Student: What surface does the binder cover on this target, an archaeal hydrogenase maturation protease?

Target: MAATVIVGCGNLLRGDDGFGCLVAQRLASMLSPRRDIEIVDAGSAAGQYINLLSSKDDPPSLIVIDAGMFGARRGELRLFTPDELGADACGHSLHGWPLQTEIARYPGAAKALLCQVDDDGTKDMSLDVSSDVRDAVAQACTMVCQLTEVRA

Starting binder: PPETEIERFKRMIRQMNAIQAAIIEHIRAIQAAPDAGERRRRKLAALAYMRDLAGDPSAEFLFSVTYDLDPGDRLHLEVEFEEGVVIEATVA

The predicted pose of the binder on its target:
Amino acid sequence: MAATVIVGCGNLLRGDDGFGCLVAQRLASMLSPRRDIEIVDAGSAAGQYINLLSSKDDPPSLIVIDAGMFGARRGELRLFTPDELGADACGHSLHGWPLQTEIARYPGAAKALLCQVDDDGTKDMSLDVSSDVRDAVAQACTMVCQLTEVRA
Amino acid sequence: PPETEIERFKRMIRQMNAIQAAIIEHIRAIQAAPDAGERRRRKLAALAYMRDLAGDPSAEFLFSVTYDLDPGDRLHLEVEFEEGVVIEATVA
């Protein structure tokens, strides 16, 4: 059983909302398989997956990677605790499942790494992310490796 | 030992990702079409792919893919999964 699970959230068909998926894909390609860390590109199923993890007897530590809105410039990365995410209006750009609610009630250790996106960037359907968000994907991979003490 | 619920859900996620990747390739091909005739042919190929997904009546999870090619010209696929296997696909 992995001690830490990294979950990429979002939708690759909706422009910058593909951020979390791209980070998960890149991390999976960068890192050798490990028994203590699992990387899941969960996309639009992220909320259901996290809910399933939360019901385990010994839930893993959780790192959620997603697009968000927290009043910053497009492409800016910020790490949130569950309390910060629940108490702050930023970081609520979630699709389908109420990811903020699932993270806030997650029984294990949890963090969310969010990338600032614009409203228009997530509403327009596009197969490509903005250049600011693309640059943020590489930076997010570095931050996740630091958070998990993994060397690429 | 029987497959855990988490393992089944991860298998479903892998299938969702494969379906989404295939649809993205079709959309890129449609967008790259040099003329209206080729665009129509590539759209029909995408619809044929979506229709070829097999189904079974029992579903645990519904996954959908939606993409607007142009205003009023939408590709939409709903896929139903059970035990990490596609059991039904509906194209609209």

Tutor: The binder's first helix lies across the target's helical Tyr49 and Leu52, past strand residues Glu38 and Val40, and on to loops bearing Leu12, Leu13, Met125 and Leu127. Every complex here is a model, so the binding outcomes are predictions too, not measurements.

Student: What does E5Y do, near the start of that helix?

Tutor: It ranks about the same, so the starting design remains the current lead. Tyrosine rests against target Leu52 as glutamate did. Binder Pro1 and Glu3 gain contacts while Ile6 loses Leu52, with no net benefit.

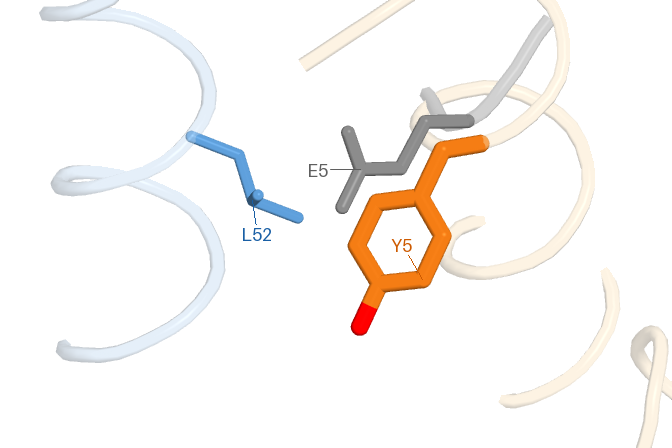
E5Y is shown beside target Leu52, with the old side chain gray, the new one orange and target residues blue. Only one of the repeated predictions is pictured each time, with dashes for its possible hydrogen bonds; the text goes by what most predictions agree on, which may be fewer bonds.

Student: How about M16W in the helix with Y67R in the first strand?

Tutor: The calculation has no real preference, and neither is kept. The pose shifts: binder Met16 lay against target Ala45, and Tyr67 against Leu13, Met125, Ser126 and Leu127, but neither replacement holds a lasting contact. Those contacts may therefore be dispensable.

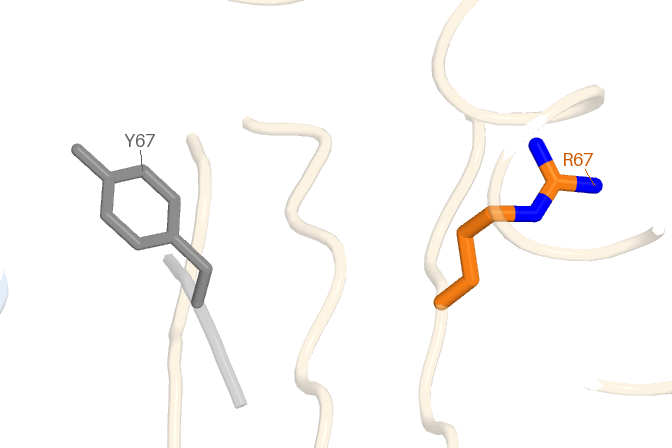
Y67R is shown with the old binder laid onto the new pose and no target residue near enough to draw.

Student: And I13L with Y67F?

Tutor: This variant ranks better and becomes the current lead. Binder Ile13 touched target Val40, Ala42 and Tyr49; leucine keeps only Ala42, and Phe67 gives up the tyrosine's contacts. In exchange, binder Ile6 reaches target Leu53, Val85 meets Ala45, and Glu83 forms a backbone hydrogen bond with Gln48. The binder seems to settle toward the target helix, though neither change can be credited alone.

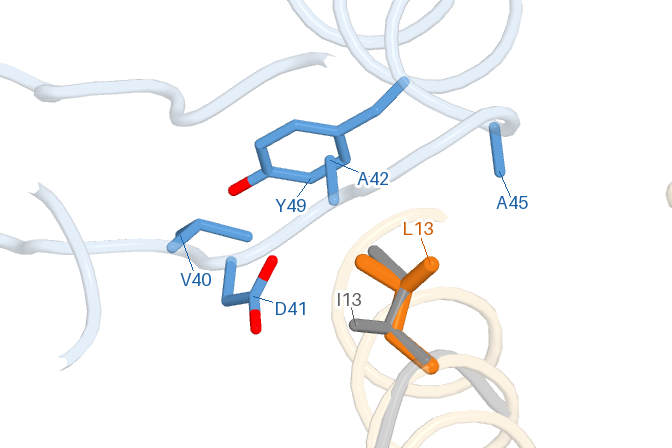
I13L is shown with target Val40, Asp41, Ala42, Ala45 and Tyr49.

Student: What happens with F9V?

Tutor: It ranks far worse. The binder's Phe9 ring spans target Ala45, Gln48, Tyr49 and Leu52, whereas valine reaches only the last two. The new contacts of binder Ile6, Glu83 and Val85 also disappear. This patch probably needs a broad hydrophobic side chain to cover it.

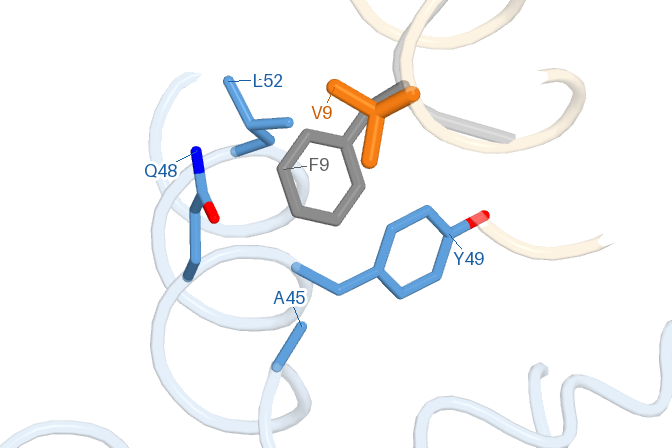
F9V is shown with target Ala45, Gln48, Tyr49 and Leu52.

Student: What about E5L?

Tutor: The ranking is essentially unchanged, and Glu5 stays. Leucine only grazes target Leu52, which glutamate lay against. As with tyrosine, a more hydrophobic residue brings no advantage, suggesting a peripheral position.

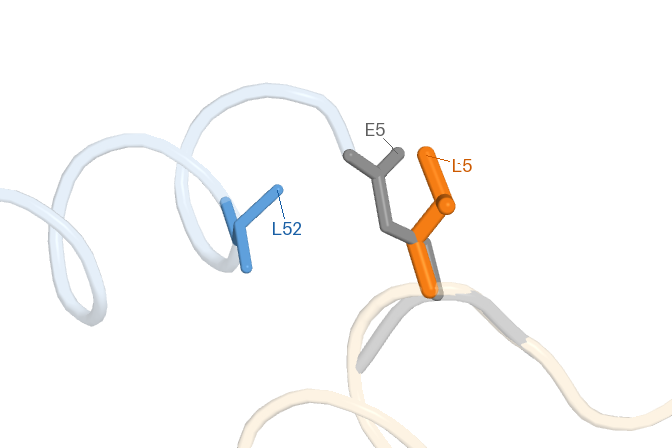
E5L is shown beside target Leu52.

Student: And R28I, at the helix's other end?

Tutor: It is neither favored nor disfavored, so Arg28 stays. Both side chains lean on target Leu127. Arginine's hydrocarbon stem may serve there as well as isoleucine does, with its charge adding little.

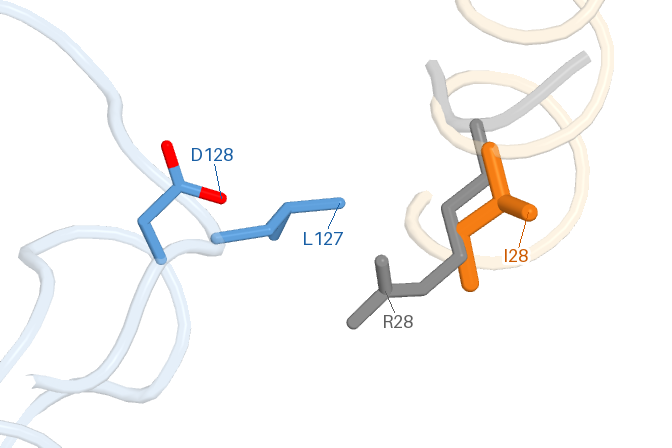
R28I is shown with target Leu127 and Asp128.

Student: How does Q20K fare?

Tutor: The calculation disfavors it. Binder Gln20 sits against target Leu12, while lysine finds no lasting partner. Binder Val65 and Phe67 move onto the target loops, but the contacts gained with I13L and Y67F go. Glutamine's length and neutral amide may fit this spot better.

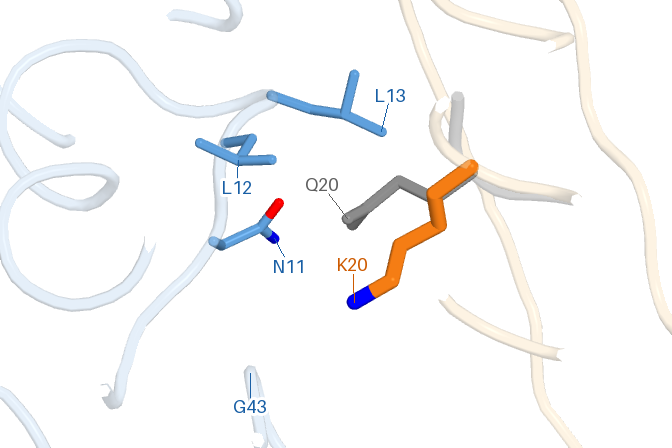
Q20K is shown with target Asn11, Leu12, Leu13 and Gly43.

Student: What if K10P and I24V go in together?

Tutor: That variant ranks far worse. Proline keeps target Tyr49 but loses the salt bridge from binder Lys10 to target Glu38; lacking a backbone NH, it may also strain the helix. Valine keeps target Leu127 but falls short of Leu12 and Leu13, which binder Ile24 reached. Either loss could be responsible.

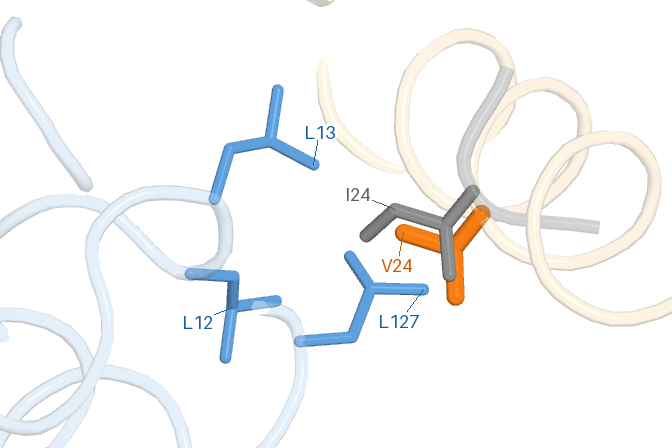
I24V is shown with target Leu12, Leu13 and Leu127.

Student: What about L13I with V85A, in the third strand?

Tutor: The pair ranks worse. Isoleucine regains target Val40 and Tyr49, but alanine loses valine's contact with target Ala45 and merely brushes Gln48. Binder Glu83 loses its hydrogen bond, and Glu88 its salt bridge to target Arg14. Extra contacts at one position evidently don't ensure a better design.

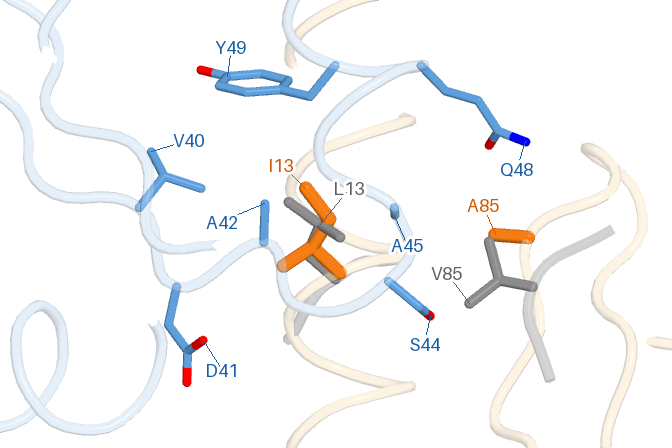
L13I and V85A are shown with target Val40, Ala42, Ala45, Gln48 and Tyr49.

Student: And E5D with L13M?

Tutor: This is disfavored too. The shorter aspartate only skims target Leu52 and Lys56. Methionine, like isoleucine, adds target Val40 and Tyr49, while the contacts gained with I13L and Y67F vanish. Leucine's shape may allow a better seating, although neither change is isolated.

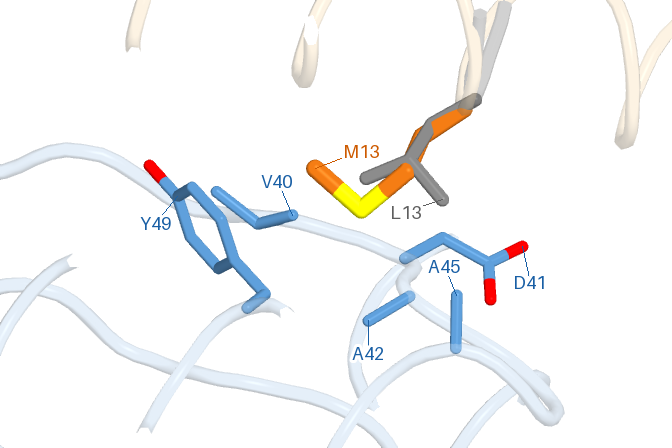
L13M is shown with target Val40, Asp41, Ala42, Ala45 and Tyr49.

Student: What comes of I27Q with A89E?

Tutor: The calculation strongly disfavors them. Glutamine still meets target Leu127, as binder Ile27 did, but glutamate loses alanine's faint touch on target Met125. Binder Glu83, Val85 and Glu88 lose their partners. Polar groups may sit poorly beside this greasy loop, or may disturb the binder's own packing.

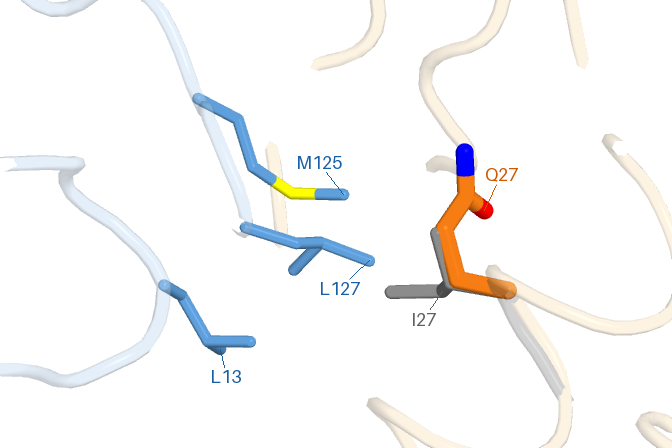
I27Q is shown with target Leu13, Met125 and Leu127.

Student: What does I87V do in the third strand?

Tutor: It ranks far worse. Binder Ile87 only grazes target Leu13, and valine loses that touch, which hardly explains so large a drop. The contacts gained with I13L and Y67F also go, so the missing methyl group may help position the binder's sheet.

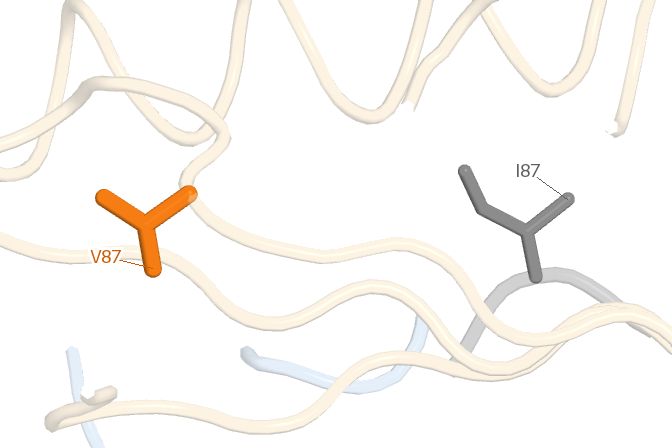
I87V is shown with the old binder laid onto the new pose and no target residue within drawing range.

Student: And two tryptophans, I24W and A89W?

Tutor: Together they are heavily disfavored. Binder Trp24 keeps target Leu13 and Leu127 but loses Leu12, while Trp89 lies against target Leu13 and Met125, where alanine made only slight contact with Met125. Binder Ile6 also leaves target Leu53. The rings may be too bulky for a close fit.

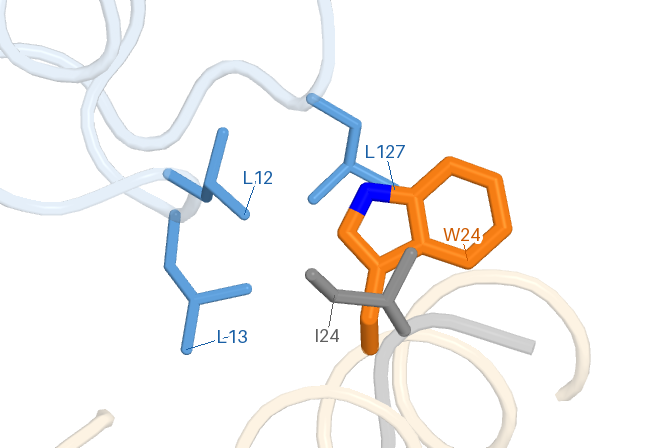
I24W is shown with target Leu12, Leu13 and Leu127.

Student: What about E83N, in a binder loop?

Tutor: The variant ranks far worse. The backbone hydrogen bond with target Gln48 disappears, binder Val85 leaves target Ala45, and Ile6 leaves Leu52 and Leu53. Since the bond involves backbone, the effect may be indirect, through the loop's shape or placement.

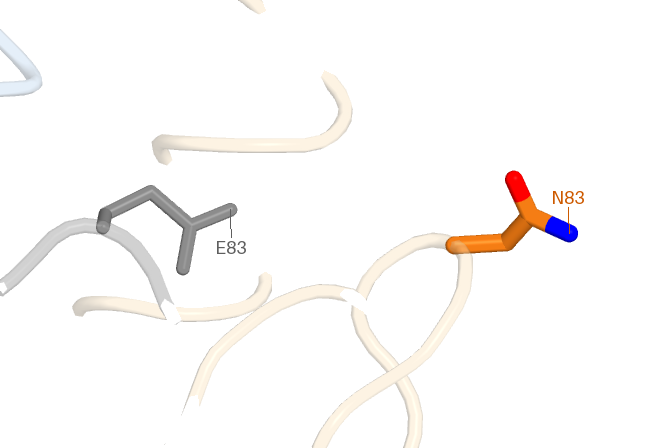
E83N is shown with the old binder laid onto the new pose and no target residue close enough to appear.

Student: How do I6Y and T90Y do?

Tutor: They rank far worse. Binder Tyr6 keeps target Leu52 and Leu53, trades Lys56 for Tyr49, and hydrogen-bonds to Glu38 and Tyr49. Tyr90 loses threonine's light touch on target Met125, and binder Glu83, Val85 and Glu88 lose their contacts. The new hydrogen bonds don't compensate, whichever change is at fault.

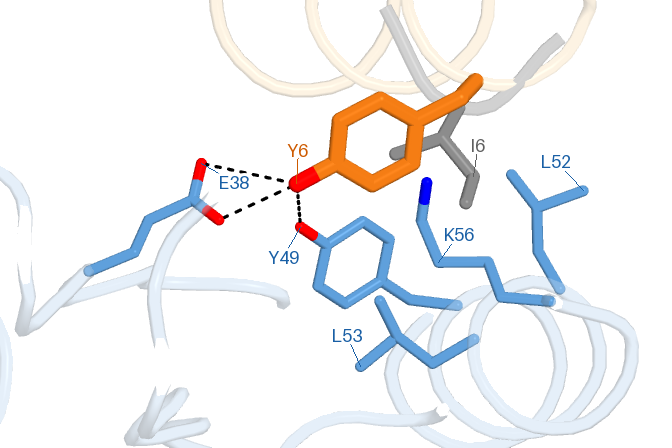
I6Y is shown with target Glu38, Tyr49, Leu52, Leu53 and Lys56.

Student: And Q20M?

Tutor: It ranks worse. Methionine touches target Leu13 in place of Leu12, and the contacts gained with I13L and Y67F disappear. Lysine did similar damage without being hydrophobic, so charge alone is an unlikely explanation. Both are longer than glutamine and lack its amide.

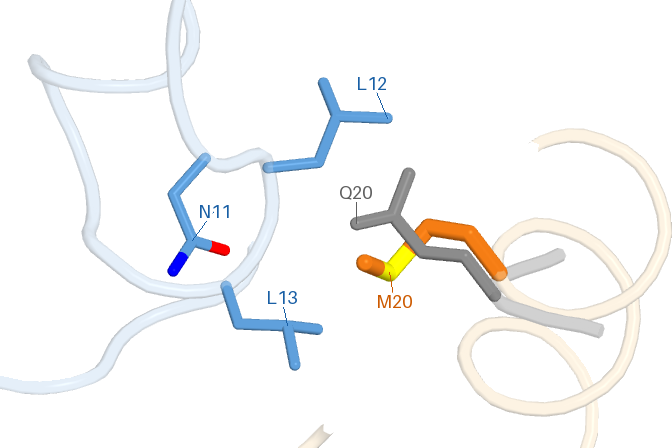
Q20M is shown with target Asn11, Leu12 and Leu13.

Student: What about E5Q with K10R?

Tutor: They rank level with the current lead and aren't kept. Glutamine just brushes target Leu52. Arginine preserves lysine's contacts, including the salt bridge to target Glu38, and adds a touch on Met1 and a hydrogen bond to Tyr49. Either positive side chain seems adequate.

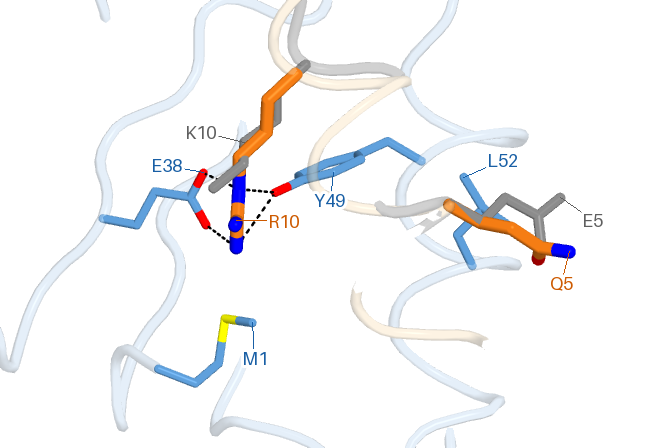
K10R and E5Q are shown with target Met1, Glu38, Tyr49 and Leu52.

Student: What does M16R do?

Tutor: The calculation favors it, and it becomes the current lead. Binder Met16 only skimmed target Ala45, whereas arginine hydrogen-bonds to the backbone of Ala42. Binder Ile27 also reaches target Met125, but E5L and R28I produced that contact without benefit. The likelier reason is a long donor finding a backbone carbonyl, a bond tryptophan did not make.

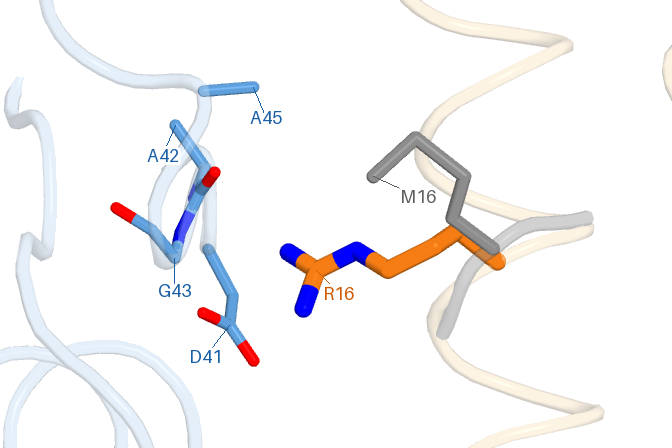
M16R is shown with target Asp41, Ala42, Gly43 and Ala45.

Student: Which design is best overall?

Tutor: That one, carrying I13L, M16R and Y67F. It ranks far better than the start, and its interface is modeled with confidence.

Final binder: PPETEIERFKRMLRQRNAIQAAIIEHIRAIQAAPDAGERRRRKLAALAYMRDLAGDPSAEFLFSVTFDLDPGDRLHLEVEFEEGVVIEATVA

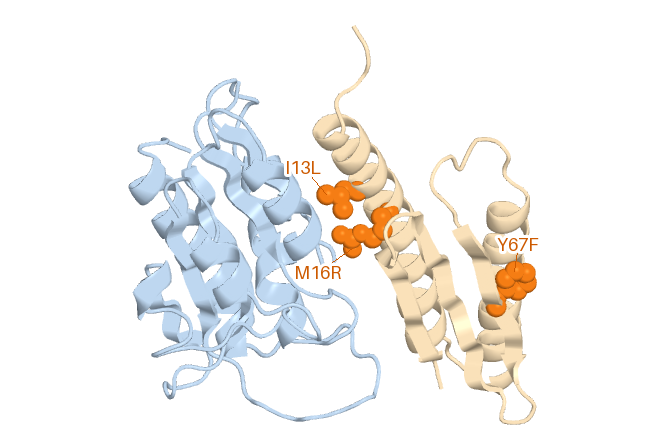
The final complex has the target in pale blue, the binder in pale orange and side chains differing from the start as orange spheres.

Student: So what does this target want from a binder?

Tutor: The predictions favor hydrophobic cover at both ends of the site. On the binder, that means a broad ring at 9 and Ile6 against the target helix, then medium-sized aliphatic residues at 24 and 27 by the leucine-rich loops. Between them, they favor a positive residue at 10 for target Glu38, leucine at 13, glutamine at 20, and Arg16 and Asn17 bonding to target backbone. Binder Glu83, Val85 and Ile87 appear to support this seating, while 5 and 28 tolerate the changes tried.

They disfavor shrinking Phe9 or Ile87 and replacing Gln20 or Glu83. On evidence from paired changes only, also avoid proline at 10, and bulky or polar substitutions at the binder's edge near target Met125 and Leu127.